Client: My target is an HTH gntR-type domain-containing protein from the Terrabacteria group, possibly just one domain of it. The binder is a nanobody.

Target: MSGTVHPDNKPLFIQIKEKIEDQIVNDLLLEGEQVPSTTQLSQFYKINHITVLKGINLLVDAGLIYKKRGVGMFVAEGAKEMLLRTRKSAFAEHYVVPMVQEADKLGLSTDELFQIITQLKGSDPHES

Starting nanobody: QVKLEESGGGLVQAGGSLRLSCAASGSTSDLLSTGWFRQAPGKEREFVADINSEYGITYYADSVKGRFTIYRDNYKNTVYLQMNSLKPEDTAVYYCNAVLREYYTQYWGQGTQVTVSS

Folding the sequences together gives this model.
Amino acid sequence: MSGTVHPDNKPLFIQIKEKIEDQIVNDLLLEGEQVPSTTQLSQFYKINHITVLKGINLLVDAGLIYKKRGVGMFVAEGAKEMLLRTRKSAFAEHYVVPMVQEADKLGLSTDELFQIITQLKGSDPHES
Amino acid sequence: QVKLEESGGGLVQAGGSLRLSCAASGSTSDLLSTGWFRQAPGKEREFVADINSEYGITYYADSVKGRFTIYRDNYKNTVYLQMNSLKPEDTAVYYCNAVLREYYTQYWGQGTQVTVSS
């Protein structure tokens, strides 16, 4: 996960939201663990406090983190499972549907698609 | 705003069946998914099943796979959970959950009790 944000792609507060979600999904922030403060996030990502708070509030509204008054912010119970469910539903719509539609245009069979997928998953660059 | 109303819970013998319903109202045109979580007393809320709103793609927790079926009635804006071969460990409050496409905002129903007696 890069400490750099991409100002040309998405609103910065969405990018902050997604970076925290990625840390939860990748077990870099565990359930019940304290989330870095708005000041720490602002310094690390080099964006202002108001923008960080905006992204944080989206995570709170989704039930992925919660605030303890006077203590800080914490990863909510069940947050990773909730994120994975949302991501799997979004993954199908954003990636699989377009892939199948393009495969139909190219005349690729289901077997040919499975062969491509199998080779790609077997060649993960982090696999040694 | 989305409002979710669950129904269909109750008491049933082990091996029996129930069908839960979740009727969504309000601003439902931006739904990404609707699904079910459950929570037994003293335990964490856990995922059961969900269905993608646009394409109907479904996902199931391993513990319910083959026994539970989630499906949707597009005309009634309602999602159903057919629960077959019920076991005592399925006893829980079942909560409907809806996720919007925009920022993945989530809405929860109030829950419906399912009790499976041995």

How does it sit?

Consultant: It lies mainly against the target's helices. With each chain numbered sequentially, not by an antibody scheme, binder Asp50 in CDR2 forms a salt bridge with target Arg85, and binder Arg101 in CDR3 forms another with target Glu93. The nanobody's framework contributes too, with Phe37 and Trp108 against target Met82. All structures and binding effects here are computed and would need testing by experiment.

Client: What does Asn52Asp do? In CDR2, Asn52 hydrogen-bonds to target Glu93.

Consultant: It is predicted to impair binding. The nanobody adopts a different pose, where Asp52 has no lasting contact. Its negative charge probably repels Glu93.

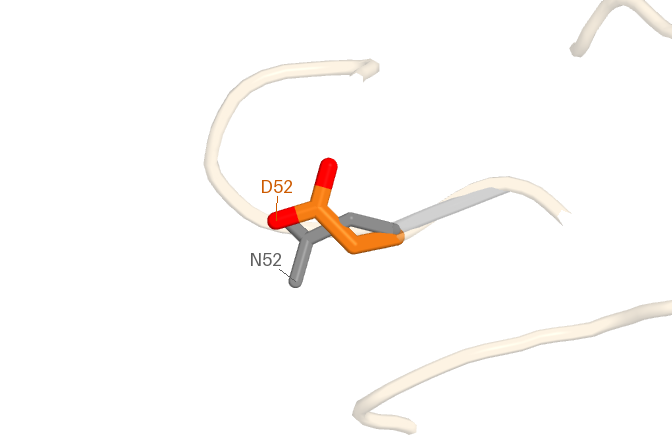
Asn52Asp, with the old binder laid onto the new pose and no target residue near enough to draw; close-ups show old side chains gray, new ones orange and target residues blue. These views use one predicted model apiece and draw its polar contacts as dashes; some don't hold up in repeat predictions, and the text doesn't count them.

Client: And Arg101Ser + Tyr103Gly? These CDR3 residues pair with target Glu93 and rest on target Ile14, respectively.

Consultant: That variant scores far below the starting design, our template for now. No reliable pose emerges. Removing a charge pair and an aromatic ring together may leave the loop too little to hold.

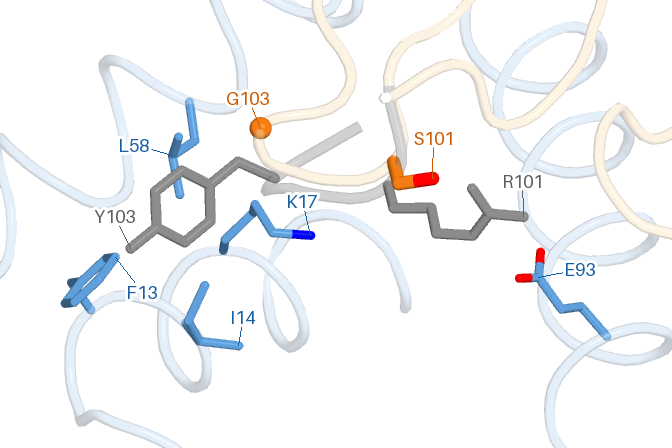
Arg101Ser + Tyr103Gly, with target Ile14, Lys17 and Glu93.

Client: What about Tyr59Asn + Arg101Pro? Tyr59 in CDR2 lies against target Arg85, and Arg101 has its salt bridge.

Consultant: The pair is expected to hurt. The pose shifts, and Asn59 hydrogen-bonds to target Ser89 and the Arg85 backbone, while Pro101 finds no steady partner. The new bonds apparently cannot repay what is lost.

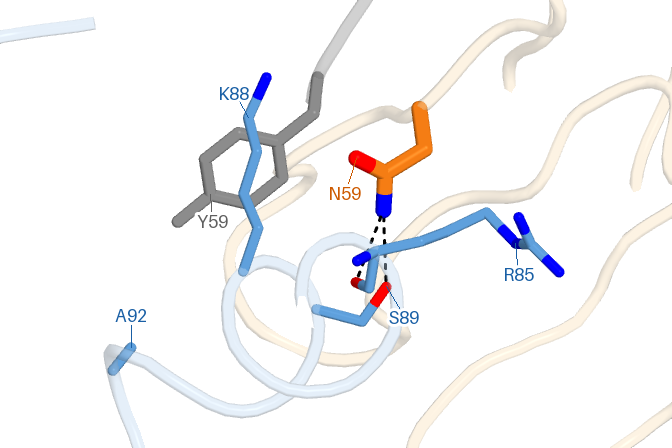
Tyr59Asn, with target Arg85, Lys88 and Ser89.

Client: Suppose we make Tyr59Thr + Tyr103Met, replacing the rings on target Arg85 and Ile14?

Consultant: This is predicted to be severely damaging, and the binder has no dependable placement. Broad aromatic surfaces may matter at either site or both.

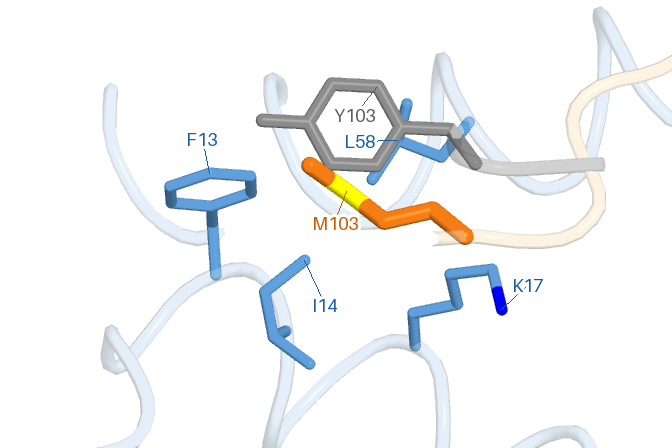
Tyr103Met, with target Phe13, Ile14 and Lys17.

Client: How does Glu54Val + Tyr104His fare? Glu54 in CDR2 only grazes target Glu93, while Tyr104 in CDR3 covers target Thr86 and Ala90.

Consultant: It is predicted to be tolerated, with no clear gain, so the template stays. Val54 makes no regular contact, and His104 keeps Thr86 but leaves Ala90. A smaller ring seems adequate there.

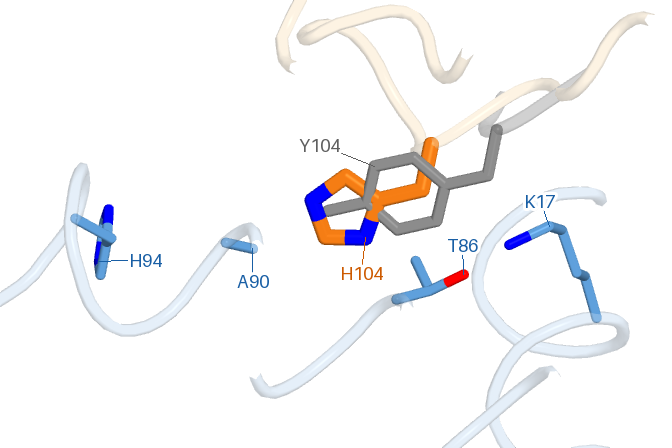
Tyr104His, with target Thr86, Ala90 and His94.

Client: What of Asn52Thr + Tyr59Leu, changing the hydrogen bond to target Glu93 and the ring on Arg85?

Consultant: It scores about level with the template and is not carried forward. Thr52 preserves the hydrogen bond and nestles against target Ser89 and Glu93, while Leu59 leans on target Lys88 instead. Gains and losses may cancel.

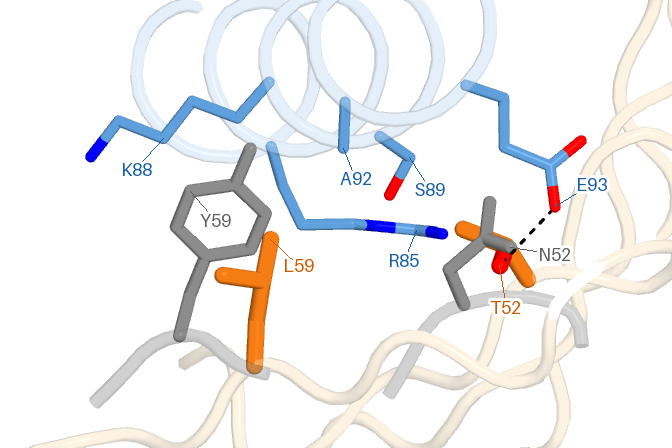
Asn52Thr + Tyr59Leu, with target Arg85, Lys88, Ser89 and Glu93.

Client: And Gln106Ala? This CDR3 glutamine just brushes target Ala62, Met82 and Thr86.

Consultant: The mutation is predicted to improve binding, and it enters the template. Ala106 settles against Ala62. A methyl group probably suits this small nonpolar surface better than a long polar side chain.

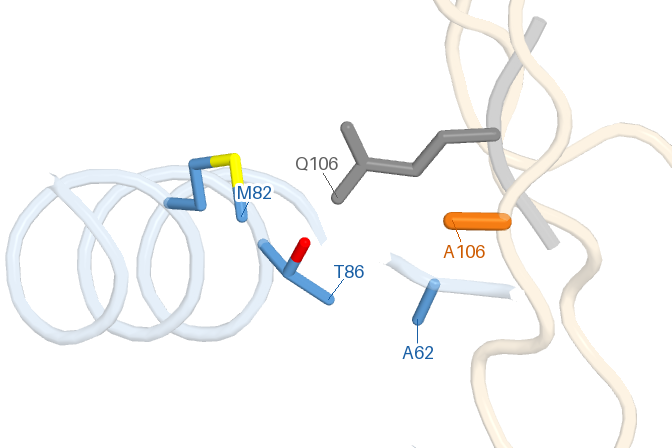
Gln106Ala, with target Ala62, Met82 and Thr86.

Client: On that template, what does Arg101Asn + Tyr104Ile do? Arg101 lies along target Glu93 and pairs with it, and Tyr104 contacts Thr86 and Ala90.

Consultant: It scores below the template. Asn101 hydrogen-bonds to target His94, and Ile104 touches Ala90 and His94. The missing salt bridge is a plausible cause, though Ile104 may share the blame.

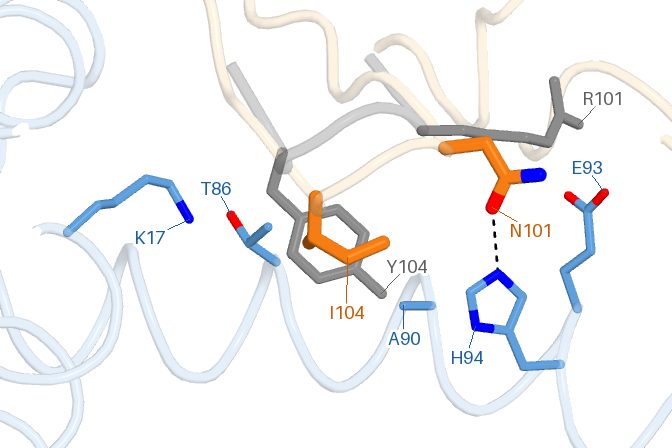
Arg101Asn + Tyr104Ile, with target Thr86, Ala90, Glu93 and His94.

Client: How about Tyr55Asp + Ala106Pro? Tyr55 in CDR2 spans target Glu93 and Val97, and Ala106 meets Ala62.

Consultant: These are predicted to impair binding. The pose changes, leaving Asp55 without a stable contact and Pro106 against target Leu12. An acid near Glu93 may be repelled, and proline may distort CDR3.

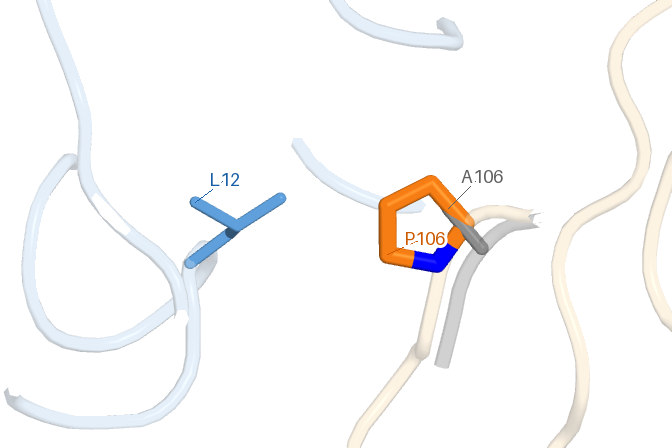
Ala106Pro, with the old binder laid onto the new pose and target Leu12 drawn.

Client: What about Tyr104His + Thr105Ile? Tyr104 sits on target Thr86 and Ala90, and its CDR3 neighbor Thr105 skims target Leu58.

Consultant: Together they are predicted to be advantageous, and both join the template. His104 rests on Thr86, Ile105 has no persistent contact, and framework Glu44 gains a hydrogen bond to the backbone of target Gly78. Since His104 also appears in a neutral variant, Ile105 may contribute, but neither is tested alone and the contacts offer no clear explanation.

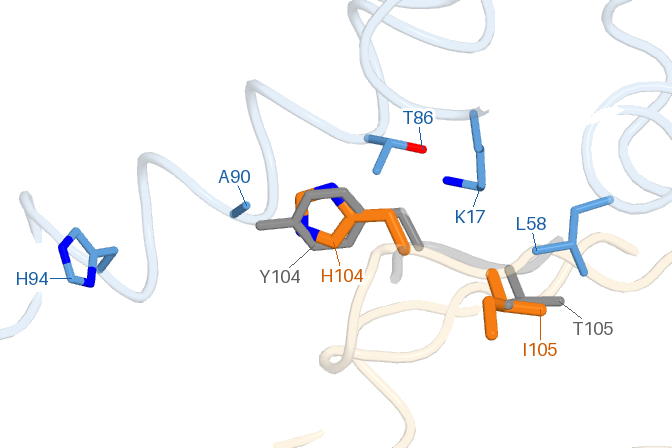
Tyr104His + Thr105Ile, with target Leu58, Thr86 and Ala90.

Client: And Ile57Leu? Ile57 in CDR2 has only glancing contact with target Ala92 and Val97.

Consultant: Predicted binding is essentially unchanged, so Ile57 stays. Leu57 merely brushes Ala92, as might be expected for a similar side chain at the interface's edge.

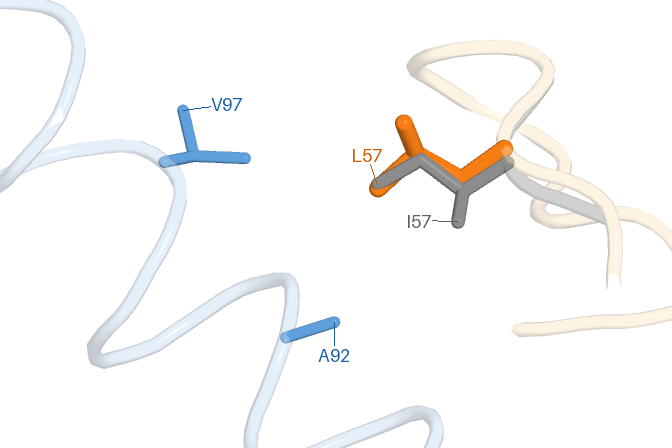
Ile57Leu, with target Ala92 and Val97.

Client: What does Tyr59Arg do to the spot where the ring meets target Arg85?

Consultant: It is expected to hurt. Arg59 hydrogen-bonds to the Arg85 backbone and touches target Lys88, but puts a positive charge beside Arg85's own. Repulsion is the likely cost. Binder Glu44 and Phe47 also lose their hydrogen bonds to target Gly78 and Glu81.

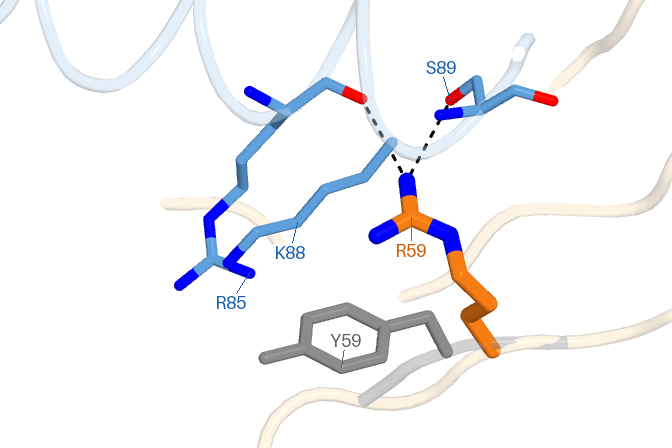
Tyr59Arg, with target Arg85, Lys88 and Ser89.

Client: And Ile105Glu, where the isoleucine has no steady hold on the target?

Consultant: It is predicted to be damaging. Glu105 just reaches target Leu58. A charge beside that hydrophobic residue may be unfavorable, though so faint a contact explains little.

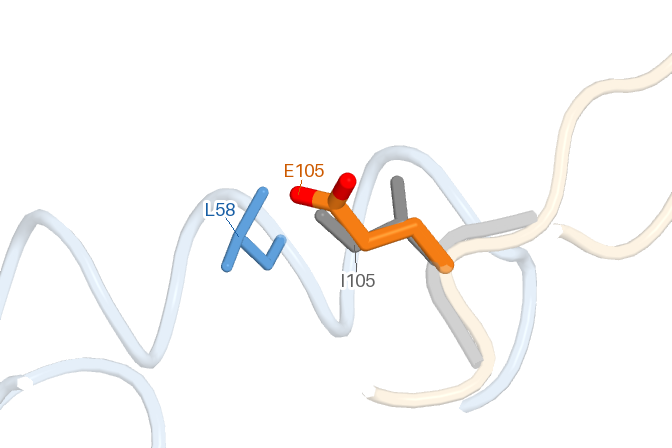
Ile105Glu, with target Leu58.

Client: How does Ser33Thr + Asn52Leu fare? Ser33 in CDR1 lightly touches target Ser89, and Asn52 hydrogen-bonds to Glu93.

Consultant: This variant scores above the template and replaces it. Thr33 still only grazes Ser89, while Leu52 trades the hydrogen bond for packing against Ser89 and Glu93. Binder Phe47 lets go of target Glu81. Leucine may fit the helix surface better, but Thr33's share cannot be separated.

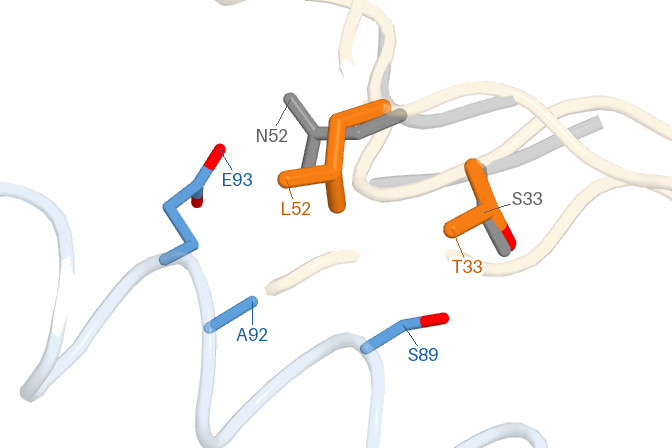
Ser33Thr + Asn52Leu, with target Ser89, Ala92 and Glu93.

Client: What about Tyr103Ile? Tyr103 now covers target Lys10, Pro11 and Ile14, with a backbone hydrogen bond to Lys17.

Consultant: The change is predicted to impair binding. Ile103 keeps Ile14 and the hydrogen bond but loses Lys10 and Pro11. Hydrophobicity alone seems insufficient without the ring's reach.

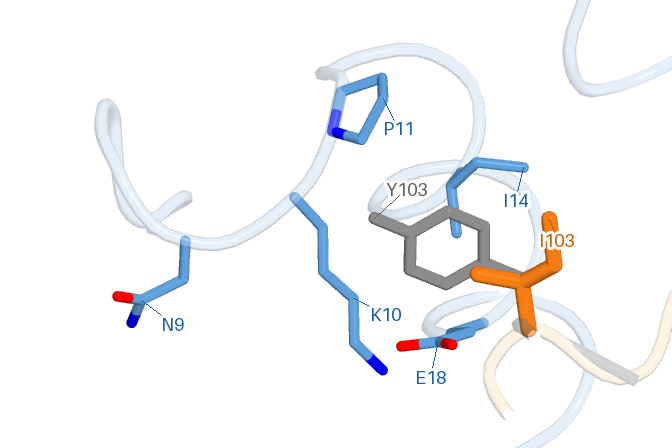
Tyr103Ile, with target Lys10, Pro11 and Ile14.

Client: And Tyr59Gly + Val99Arg? Tyr59 rests on target Arg85, and Val99 in CDR3 hardly meets target Thr86.

Consultant: The combination scores below the template. Arg99 lies against Thr86 and hydrogen-bonds to it, but Gly59 scarcely touches Arg85, and binder Leu32 slips off target Ser89. Losing the ring may outweigh the new bond, or the bulky arginine may itself be costly.

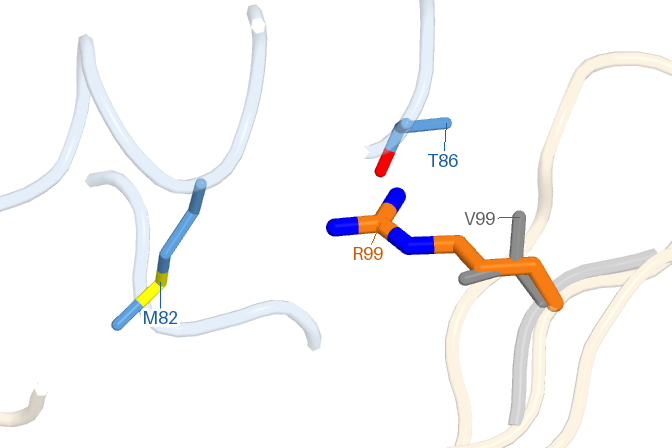
Val99Arg, with target Met82 and Thr86.

Client: Which design comes out best overall?

Consultant: The one carrying Ser33Thr + Asn52Leu + Tyr104His + Thr105Ile + Gln106Ala. It scores far above the starting design, with a confidently predicted interface.

Final nanobody: QVKLEESGGGLVQAGGSLRLSCAASGSTSDLLTTGWFRQAPGKEREFVADILSEYGITYYADSVKGRFTIYRDNYKNTVYLQMNSLKPEDTAVYYCNAVLREYHIAYWGQGTQVTVSS

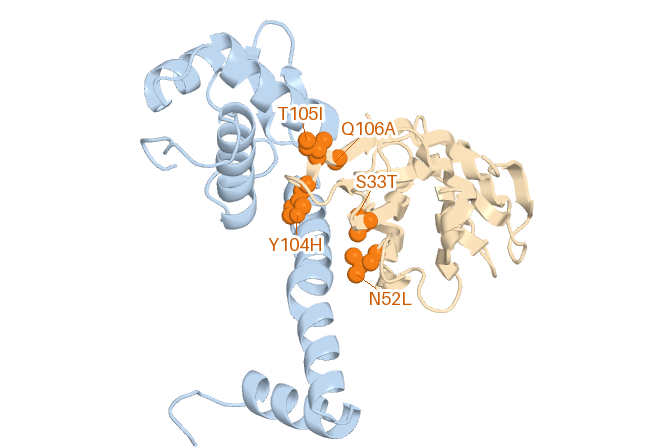
The final complex, with the target pale blue, the binder pale orange and side chains that differ from the start as orange spheres.

Client: So what does this target want from a binder?

Consultant: The predictions favor opposite charges facing target Arg85 and Glu93, supplied by binder Asp50 and Arg101. Asp50 is never varied, and every variant lacking Arg101 scores lower, though always with a second mutation.

Around those pairs, they favor broad packing: binder Tyr103 over target Lys10, Pro11 and Ile14, Tyr59 on Arg85, and Tyr55 on Glu93 and Val97. Binder Leu32 lies along the same helix as Glu93, and Phe37 and Trp108 cover target Met82, although those three are untested.

A small side chain at binder position 106 suits target Ala62. Position 52 does best with an uncharged residue that packs against target Ser89 and Glu93, as leucine does alongside Thr33. His104 with Ile105 is also favored.

The predictions argue against acids at binder positions 52 and 105, and possibly 55, against arginine at 59, and against shrinking Tyr103. Extra hydrogen bonds do not appear to make up for lost salt bridges or aromatic packing.